# An antibody interface on a Sel1 repeat protein

The starting design is an antibody Fv that sits against the helices of a Sel1 repeat family protein from Avibacterium paragallinarum, mainly through its light chain. All structures here are computed, and every binding change is a model's judgement of a predicted interface, not a measurement.

Target: MVLLSFTVLGATPVFSQLNEDLIEQAILSGGEPLQQAFEAADRGEWHKAAKLFPPLAEQGNVGAQFMLAAMFNEGMGVKQDFQQATKWYAKAAEQGLAEAQFSLANAYHEGKGVKTR

Starting design: VH: DVQLQESGPSLVKPSQTLSLTCSVTGDSISSDSWSWIRKFPGNRLEYMGYVDENGDAYYNPSLKSRISITRDTSKNQYYLDLNSVTTEDTATYYCANLDLDYWGQGTLVTVSA VL: DIVLTQSPATLSVTPGNSVSLSCRASQSVFIFLHWYQQKSHESPRLLIKYVYSRPSGIPSRFRGRGRGTRFRLSINSVETEDFGMYFCQQSFGRKYTFGGGTKLEIK

The predicted pose of the binder on its target:
């Protein structure tokens, strides 16, 4: 089992067993509200997804946080906002989600939605 | 309890239009989005497209020039039209809701000269 | 297009034993991966949604695992009604795609 660390720009995240258990628990514990949010996204109903994901993300669901970040990053159902995308990627990455850690590293590499110094 | 049933011809000649009907019972077609899927000989599945709750259709790009999906809310039916068919369009055609948790029984359509 | 590659193409098993079916995506689909069962002369049936979730009525012997590009469907203690085709399907891309299937047959 390997803990993921983002200290180098562009680094590919390493998949770990703890990370898989994290997302599995998030999907199962999210119940019907999370399923409805994912179904809206699958159907391309982004306006509906934009209403459903934020409360789940605010409650700490890592799957919802990642989806909300991606929606802000691409402007799906919300006005594109790289700062909001990076905020939500960071929250999911802090919980250990490898996809969010990778997306956050890419945002730093490209200077999108992050402070440049 | 949603049920879907495909109907239409089992044999179509090349260059003709394949036309199928899906009859839906147990729910109004206005309350969901509805799909067509086909299964080729050799078990390959292809998602063809769907019609949404507003009656707008969305198509697999590989079929876009030949496919039409429409609906009739008064009959609770939706339709597949596939133009200019060839023998490569021989398949079992299924109707399903968008989430693919309700499927019809499927209907085999053979395209043969 | 996101290509889903299922392996093995055929899996022979004695009832009571357990199996694991593989699905690999050509690019990440995150958790937007679903499993269907299709028995002879029947339509597909949804078994697992979003990698892990069993719809009502699906036995607990079916379990999904994976994320991203590598997914597995496990069937613990295979029963005779489990024989048939199994397909993975992704909903992450703009075009839904299916894997080529794995045939589960009696050994």

H: and L: mark the binder's heavy and light chains, each numbered sequentially; unprefixed residues belong to the target.

Light-chain aromatics cover a hydrophobic patch that includes I27, F38, F66 and M67. L:Y50 and L:S91 hydrogen-bond to D42, and basic framework residues meet E20, E24, E39 and E99. The heavy chain gathers around R43. Each design is compared with the incumbent, the best so far.

## CDR-L2 and the heavy-chain loops

Q: L:Y50 lies against F38, E39 and D42, hydrogen-bonding to D42 and the E39 backbone. What does L:Y50->D do?

A: The replacement is predicted to be strongly deleterious, and the complex cannot be placed reliably. Aspartate removes the ring and puts negative charge beside two acids, which probably repel it.

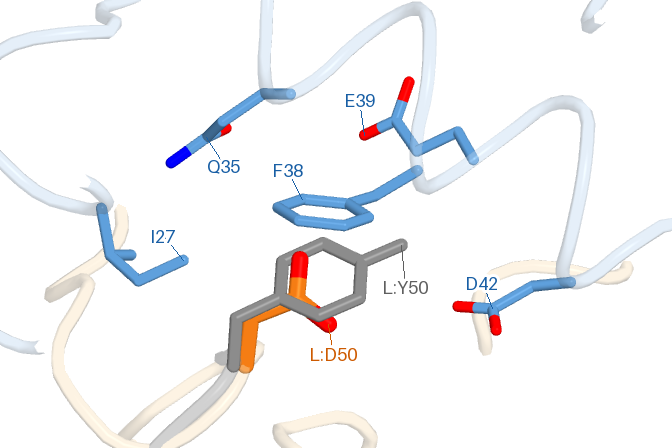
L:Y50->D overlaid on the earlier pose near F38, E39 and D42, with the old side chain gray, the new one orange and target residues blue. The close-ups each come from a single predicted structure, whose polar contacts are dashed; the text follows the consensus of the predictions, so the two can differ.

Q: H:N54 has no lasting target contact, and L:S53 hydrogen-bonds to Q35. How does H:N54->E + L:S53->R fare?

A: The pair is predicted to be beneficial and becomes the incumbent. L:R53 keeps the Q35 bond, rests against G31 and forms a salt bridge with E32. H:E54 stays out of contact, while H:E53 loses its bridge to R43. A long cation plausibly suits this acidic surface, though neither replacement is tested alone.

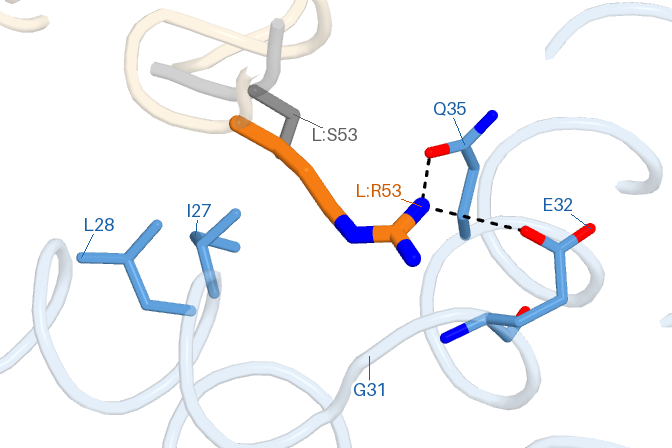
L:S53->R beside G31, E32 and Q35.

Q: H:E53 is near the like-charged E45, H:D99 bridges to R43 but lies against E39, L:G93 grazes L3, and L:Y96 has no stable partner. What follows from H:E53->S + H:D99->S + L:G93->L + L:Y96->F?

A: The prediction is deleterious. In a shifted pose, H:S99 hydrogen-bonds to D42, L:L93 reaches E74 and L:F96 brushes D42. Losing the R43 bridge and L:Y50's backbone bond to E39 may outweigh the relief from repulsion.

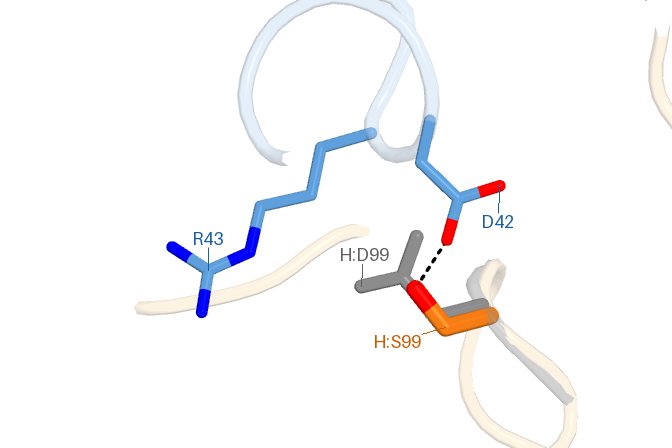
H:D99->S near D42 and R43, with the old binder overlaid on the new pose.

Q: L:Y52 covers I23, E24, I27 and L28. What about L:Y52->R?

A: It is predicted to be strongly deleterious, with no dependable pose. Despite the acids nearby, a long charged side chain may fit badly against I27 and L28.

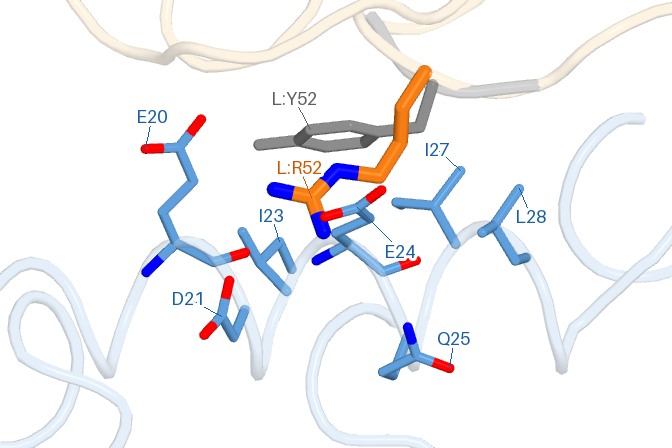
L:Y52->R overlaid on the earlier pose near I23, E24, I27 and L28.

## CDR-L3 and the nearby framework

Q: H:Y50 and L:S28 make no consistent contact, while L:G93 and L:R94 skim L3 and M1. What comes of H:Y50->F + L:S28->P + L:G93->I + L:R94->L?

A: A strongly deleterious effect is predicted, and the pose is uncertain. The old contacts do not explain this; proline or branched isoleucine might distort a loop.

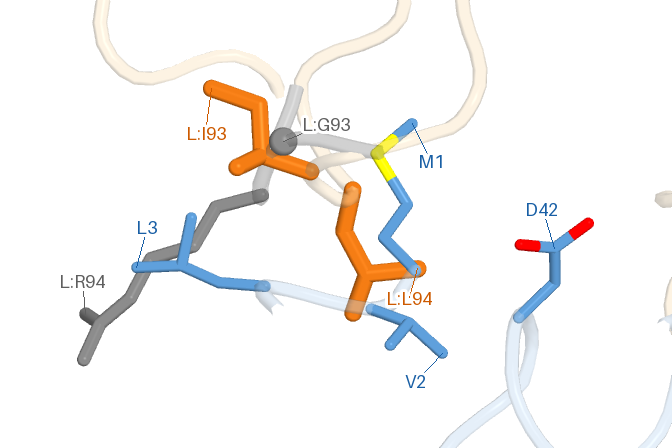
L:R94->L and L:G93->I overlaid on the earlier pose near M1, V2, L3 and D42.

Q: Framework residue L:K49 forms a salt bridge with E39. What happens with L:K49->N?

A: This replacement is predicted to be strongly deleterious. Asparagine only grazes Q35, and L:Y50 loses its bond to the E39 backbone. A positive partner for E39 probably steadies this region.

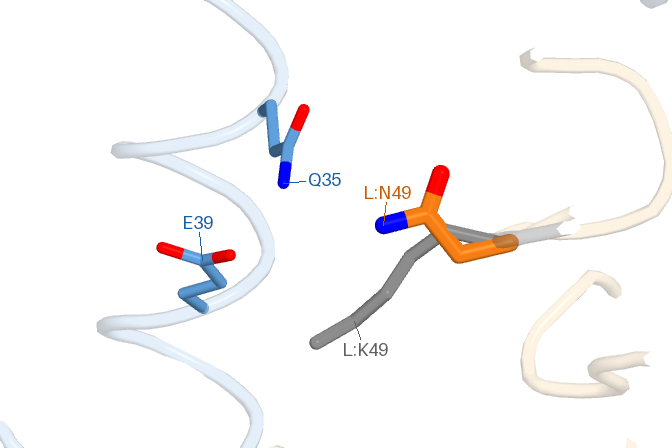
L:K49->N near Q35 and E39.

Q: L:G93 makes only glancing contact with L3. How does L:G93->W compare?

A: The model predicts it to be strongly deleterious. Tryptophan finds no lasting partner, and the bridge from L:R53 to E32 disappears. The rigid, bulky ring may be hard to accommodate in this loop.

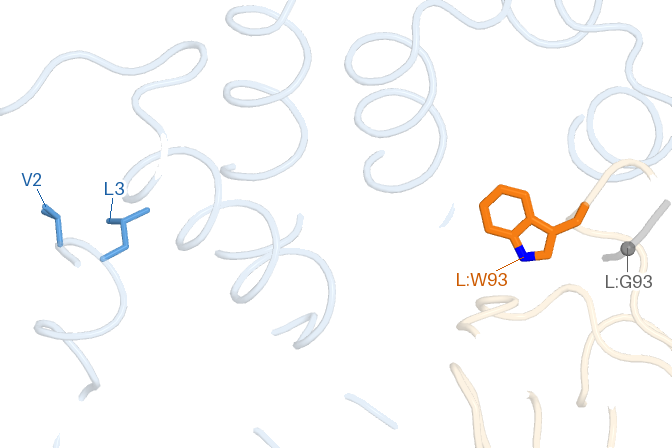
L:G93->W near V2 and L3.

Q: L:Y96 has no regular contact with the target. What does L:Y96->R change?

A: Predicted to be beneficial, it gives the new incumbent. Arginine forms a salt bridge with D42 and hydrogen-bonds to its backbone. Pairing with this acid likely explains the gain, even though H:D99 now sits near D42 too.

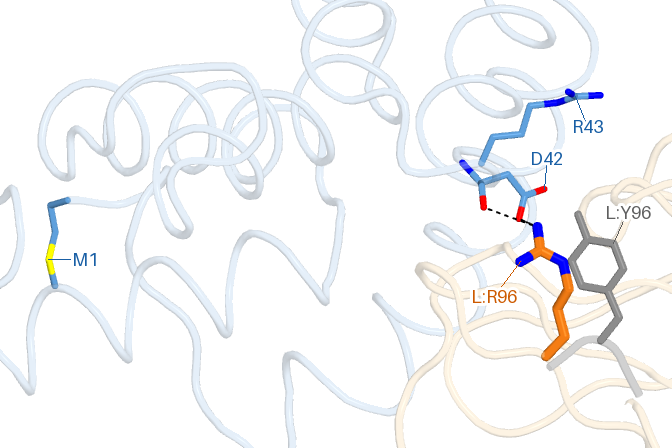
L:Y96->R beside D42 and R43.

## The light-chain aromatics and their neighbours

Q: L:F30 touches I23, F66 and M67; L:Y50 bonds to E39 and D42; L:Y52 covers I23, E24, I27 and L28; L:R53 bonds to Q35. What results from L:F30->L + L:Y50->H + L:Y52->F + L:R53->F?

A: The set is predicted to be strongly deleterious. All the new side chains still touch the target, but the hydrogen bonds at L:50 and L:53 vanish, and L:F32 leaves F38. The lost polar contacts may matter, though no single replacement can be blamed.

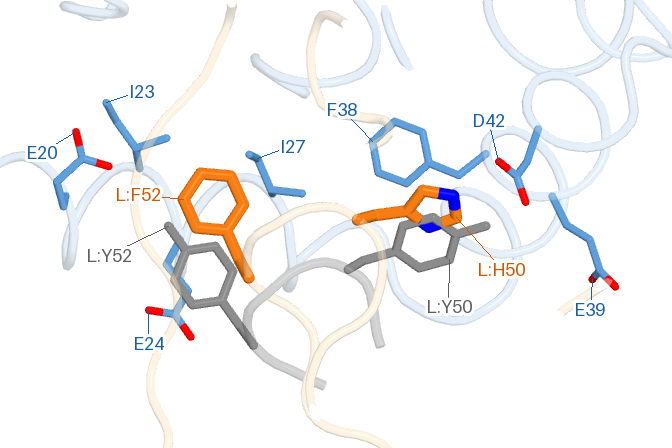
L:Y50->H and L:Y52->F near E24, I27, F38 and D42.

Q: H:D32 bridges to R43, and L:F32 rests on F38, D42 and M67. What is the effect of H:D32->E + L:F32->Y?

A: Together they are predicted to be strongly deleterious, leaving no reliable pose. Both are chemically conservative, so at least one site may have little spare room.

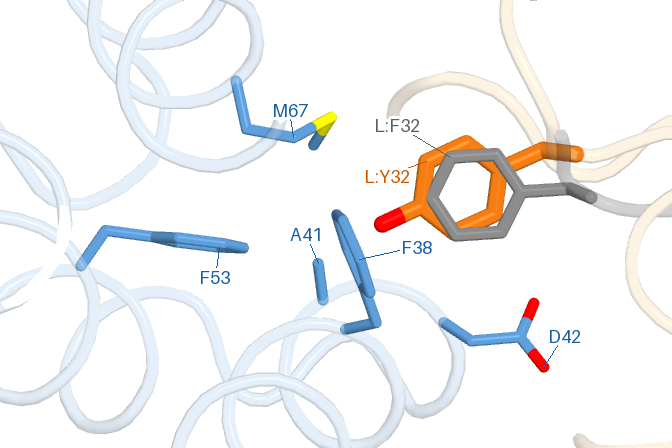
L:F32->Y near F38, A41, D42 and M67.

Q: L:K95 makes no sustained target contact. Does L:K95->R matter?

A: It is predicted to be neutral, and the incumbent stays. Arginine keeps the charge and likewise finds no partner.

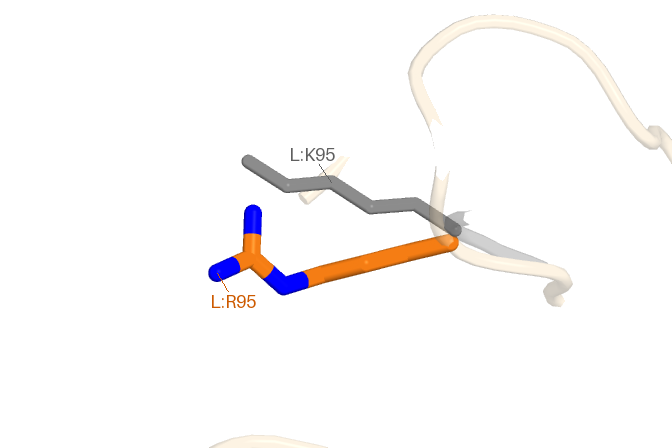
L:K95->R, with no target residue close enough to draw.

Q: L:F32 still lies on F38, D42 and M67. What does L:F32->Y do alone?

A: Its predicted effect is strongly deleterious, again without a trustworthy pose. The added hydroxyl perhaps does not fit the incumbent's arrangement, and it could account for the earlier result with H:D32->E.

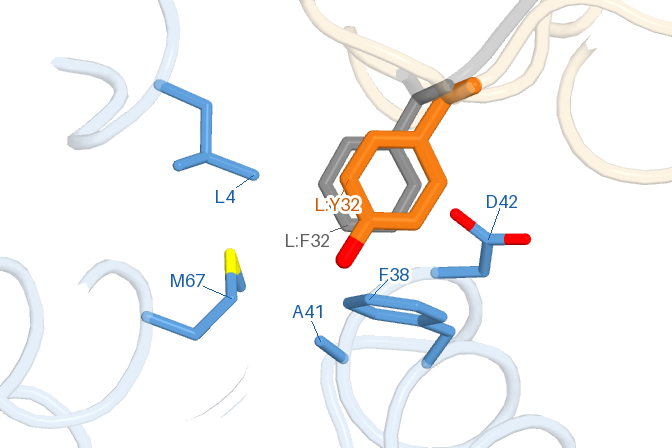
L:F32->Y near F38, A41, D42 and M67.

Q: L:F32 has those same partners, L:G93 and L:R94 now brush D42 and G44, and L:K95 remains free. How does L:F32->Y + L:G93->M + L:R94->G + L:K95->R fare?

A: The combination is predicted to be beneficial and becomes the incumbent. The pose shifts, and L:Y32 keeps its packing while hydrogen-bonding to the F38 backbone. L:M93 settles among W46, A70, M71, E74 and M76, L:G94 grazes W46, and L:R95 stays free. L:R53 now bridges to E39.

Flexible methionine may fit where tryptophan could not, with glycine loosening the loop and the shift making room for tyrosine's hydroxyl. The credit belongs to the set, since L:F32->Y alone is predicted to be deleterious.

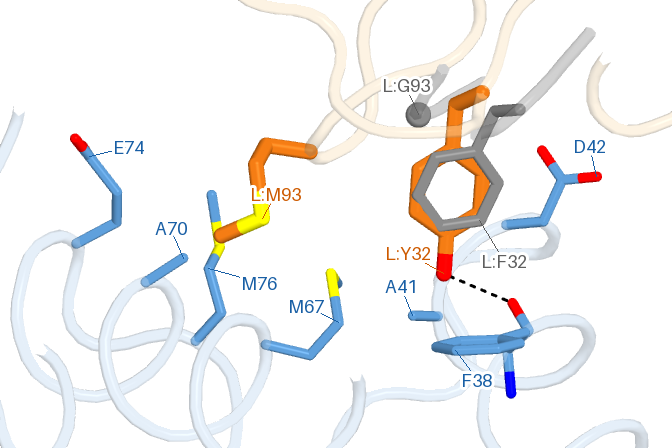
L:F32->Y and L:G93->M near F38, M67, A70, E74 and M76.

## Around R43 and the hydrophobic patch

Q: H:S33 grazes R43 and H:L98 rests on it; L:Y32 bonds to F38 and touches D42 and M67; L:F92 covers F66 and M67. What about H:S33->R + H:L98->E + L:Y32->V + L:F92->Y?

A: This design is predicted to be deleterious. H:R33 bridges to E45, though close to the like-charged R43, and H:E98 bridges to R43. However, L:V32 touches only F38, L:Y92 hardly reaches F66, and L:M93 loses A70 and E74. The new salt bridges apparently cannot repay the lost packing.

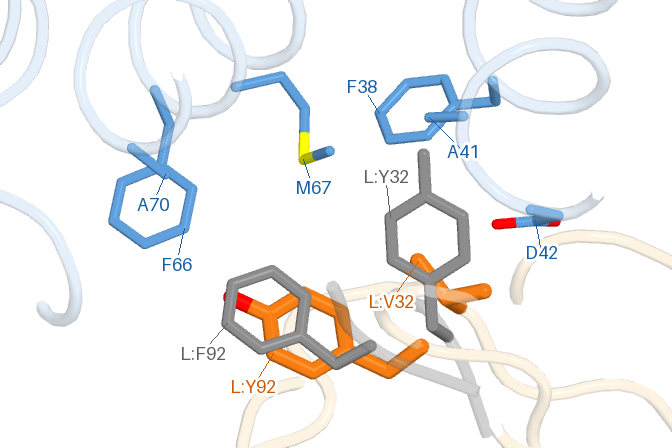
L:Y32->V and L:F92->Y near F38, D42, F66 and M67.

Q: H:I29 has no persistent target contact, and L:Y52 lies on E24, I27 and L28. What follows from H:I29->V + L:Y52->S?

A: The pair is predicted to be neutral, so the incumbent stays. Neither new residue keeps a contact. The L:Y52 ring seems dispensable in this pose, suggesting that the earlier arginine result reflects arginine itself or the earlier arrangement.

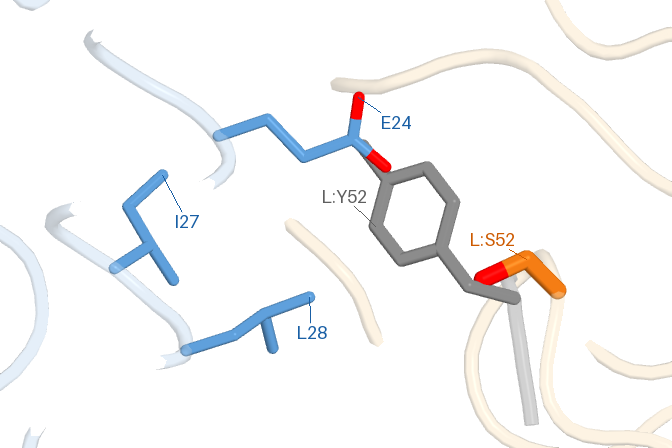
L:Y52->S near E24, I27 and L28.

## What the target asks of a binder

The best design carries H:N54->E + L:F32->Y + L:S53->R + L:G93->M + L:R94->G + L:K95->R + L:Y96->R. Its interface is modelled with confidence, and it is predicted to bind far better than the start.

Final design: VH: DVQLQESGPSLVKPSQTLSLTCSVTGDSISSDSWSWIRKFPGNRLEYMGYVDEEGDAYYNPSLKSRISITRDTSKNQYYLDLNSVTTEDTATYYCANLDLDYWGQGTLVTVSA VL: DIVLTQSPATLSVTPGNSVSLSCRASQSVFIYLHWYQQKSHESPRLLIKYVYRRPSGIPSRFRGRGRGTRFRLSINSVETEDFGMYFCQQSFMGRRTFGGGTKLEIK

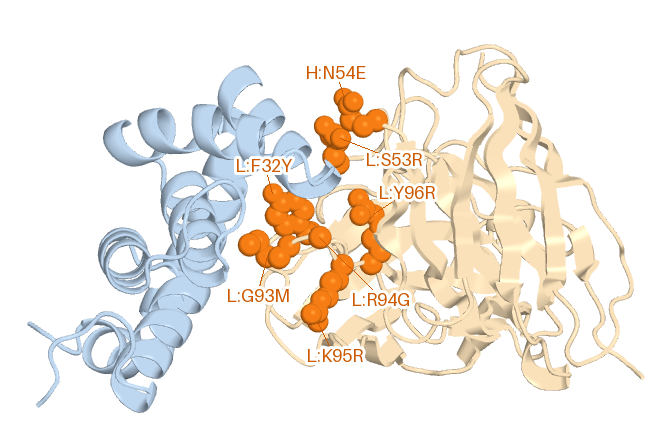
The final complex, with the target pale blue, the binder pale orange and side chains that differ from the start as orange spheres.

The predictions favor positive side chains facing the target's acids: L:R96 at D42, L:K49 or L:R53 at E39, and the retained L:R67 at E99. D42 also takes hydrogen bonds from L:Y50 and L:S91, while heavy-chain acids, including H:D32 and H:D99, pair with R43.

The favored design covers F38, F66 and M67 with aromatics at L:30, L:32 and L:92, and reaches W46, M71 and M76 with methionine at L:93. Tyrosine at L:32 is favored only alongside the CDR-L3 replacements. L:95 tolerates either lysine or arginine, and L:52 can be small in the final pose.

The predictions argue against an acid at L:50, arginine at L:52, tryptophan at L:93, leaving E39 without a positive partner, and trading central packing for salt bridges at the rim.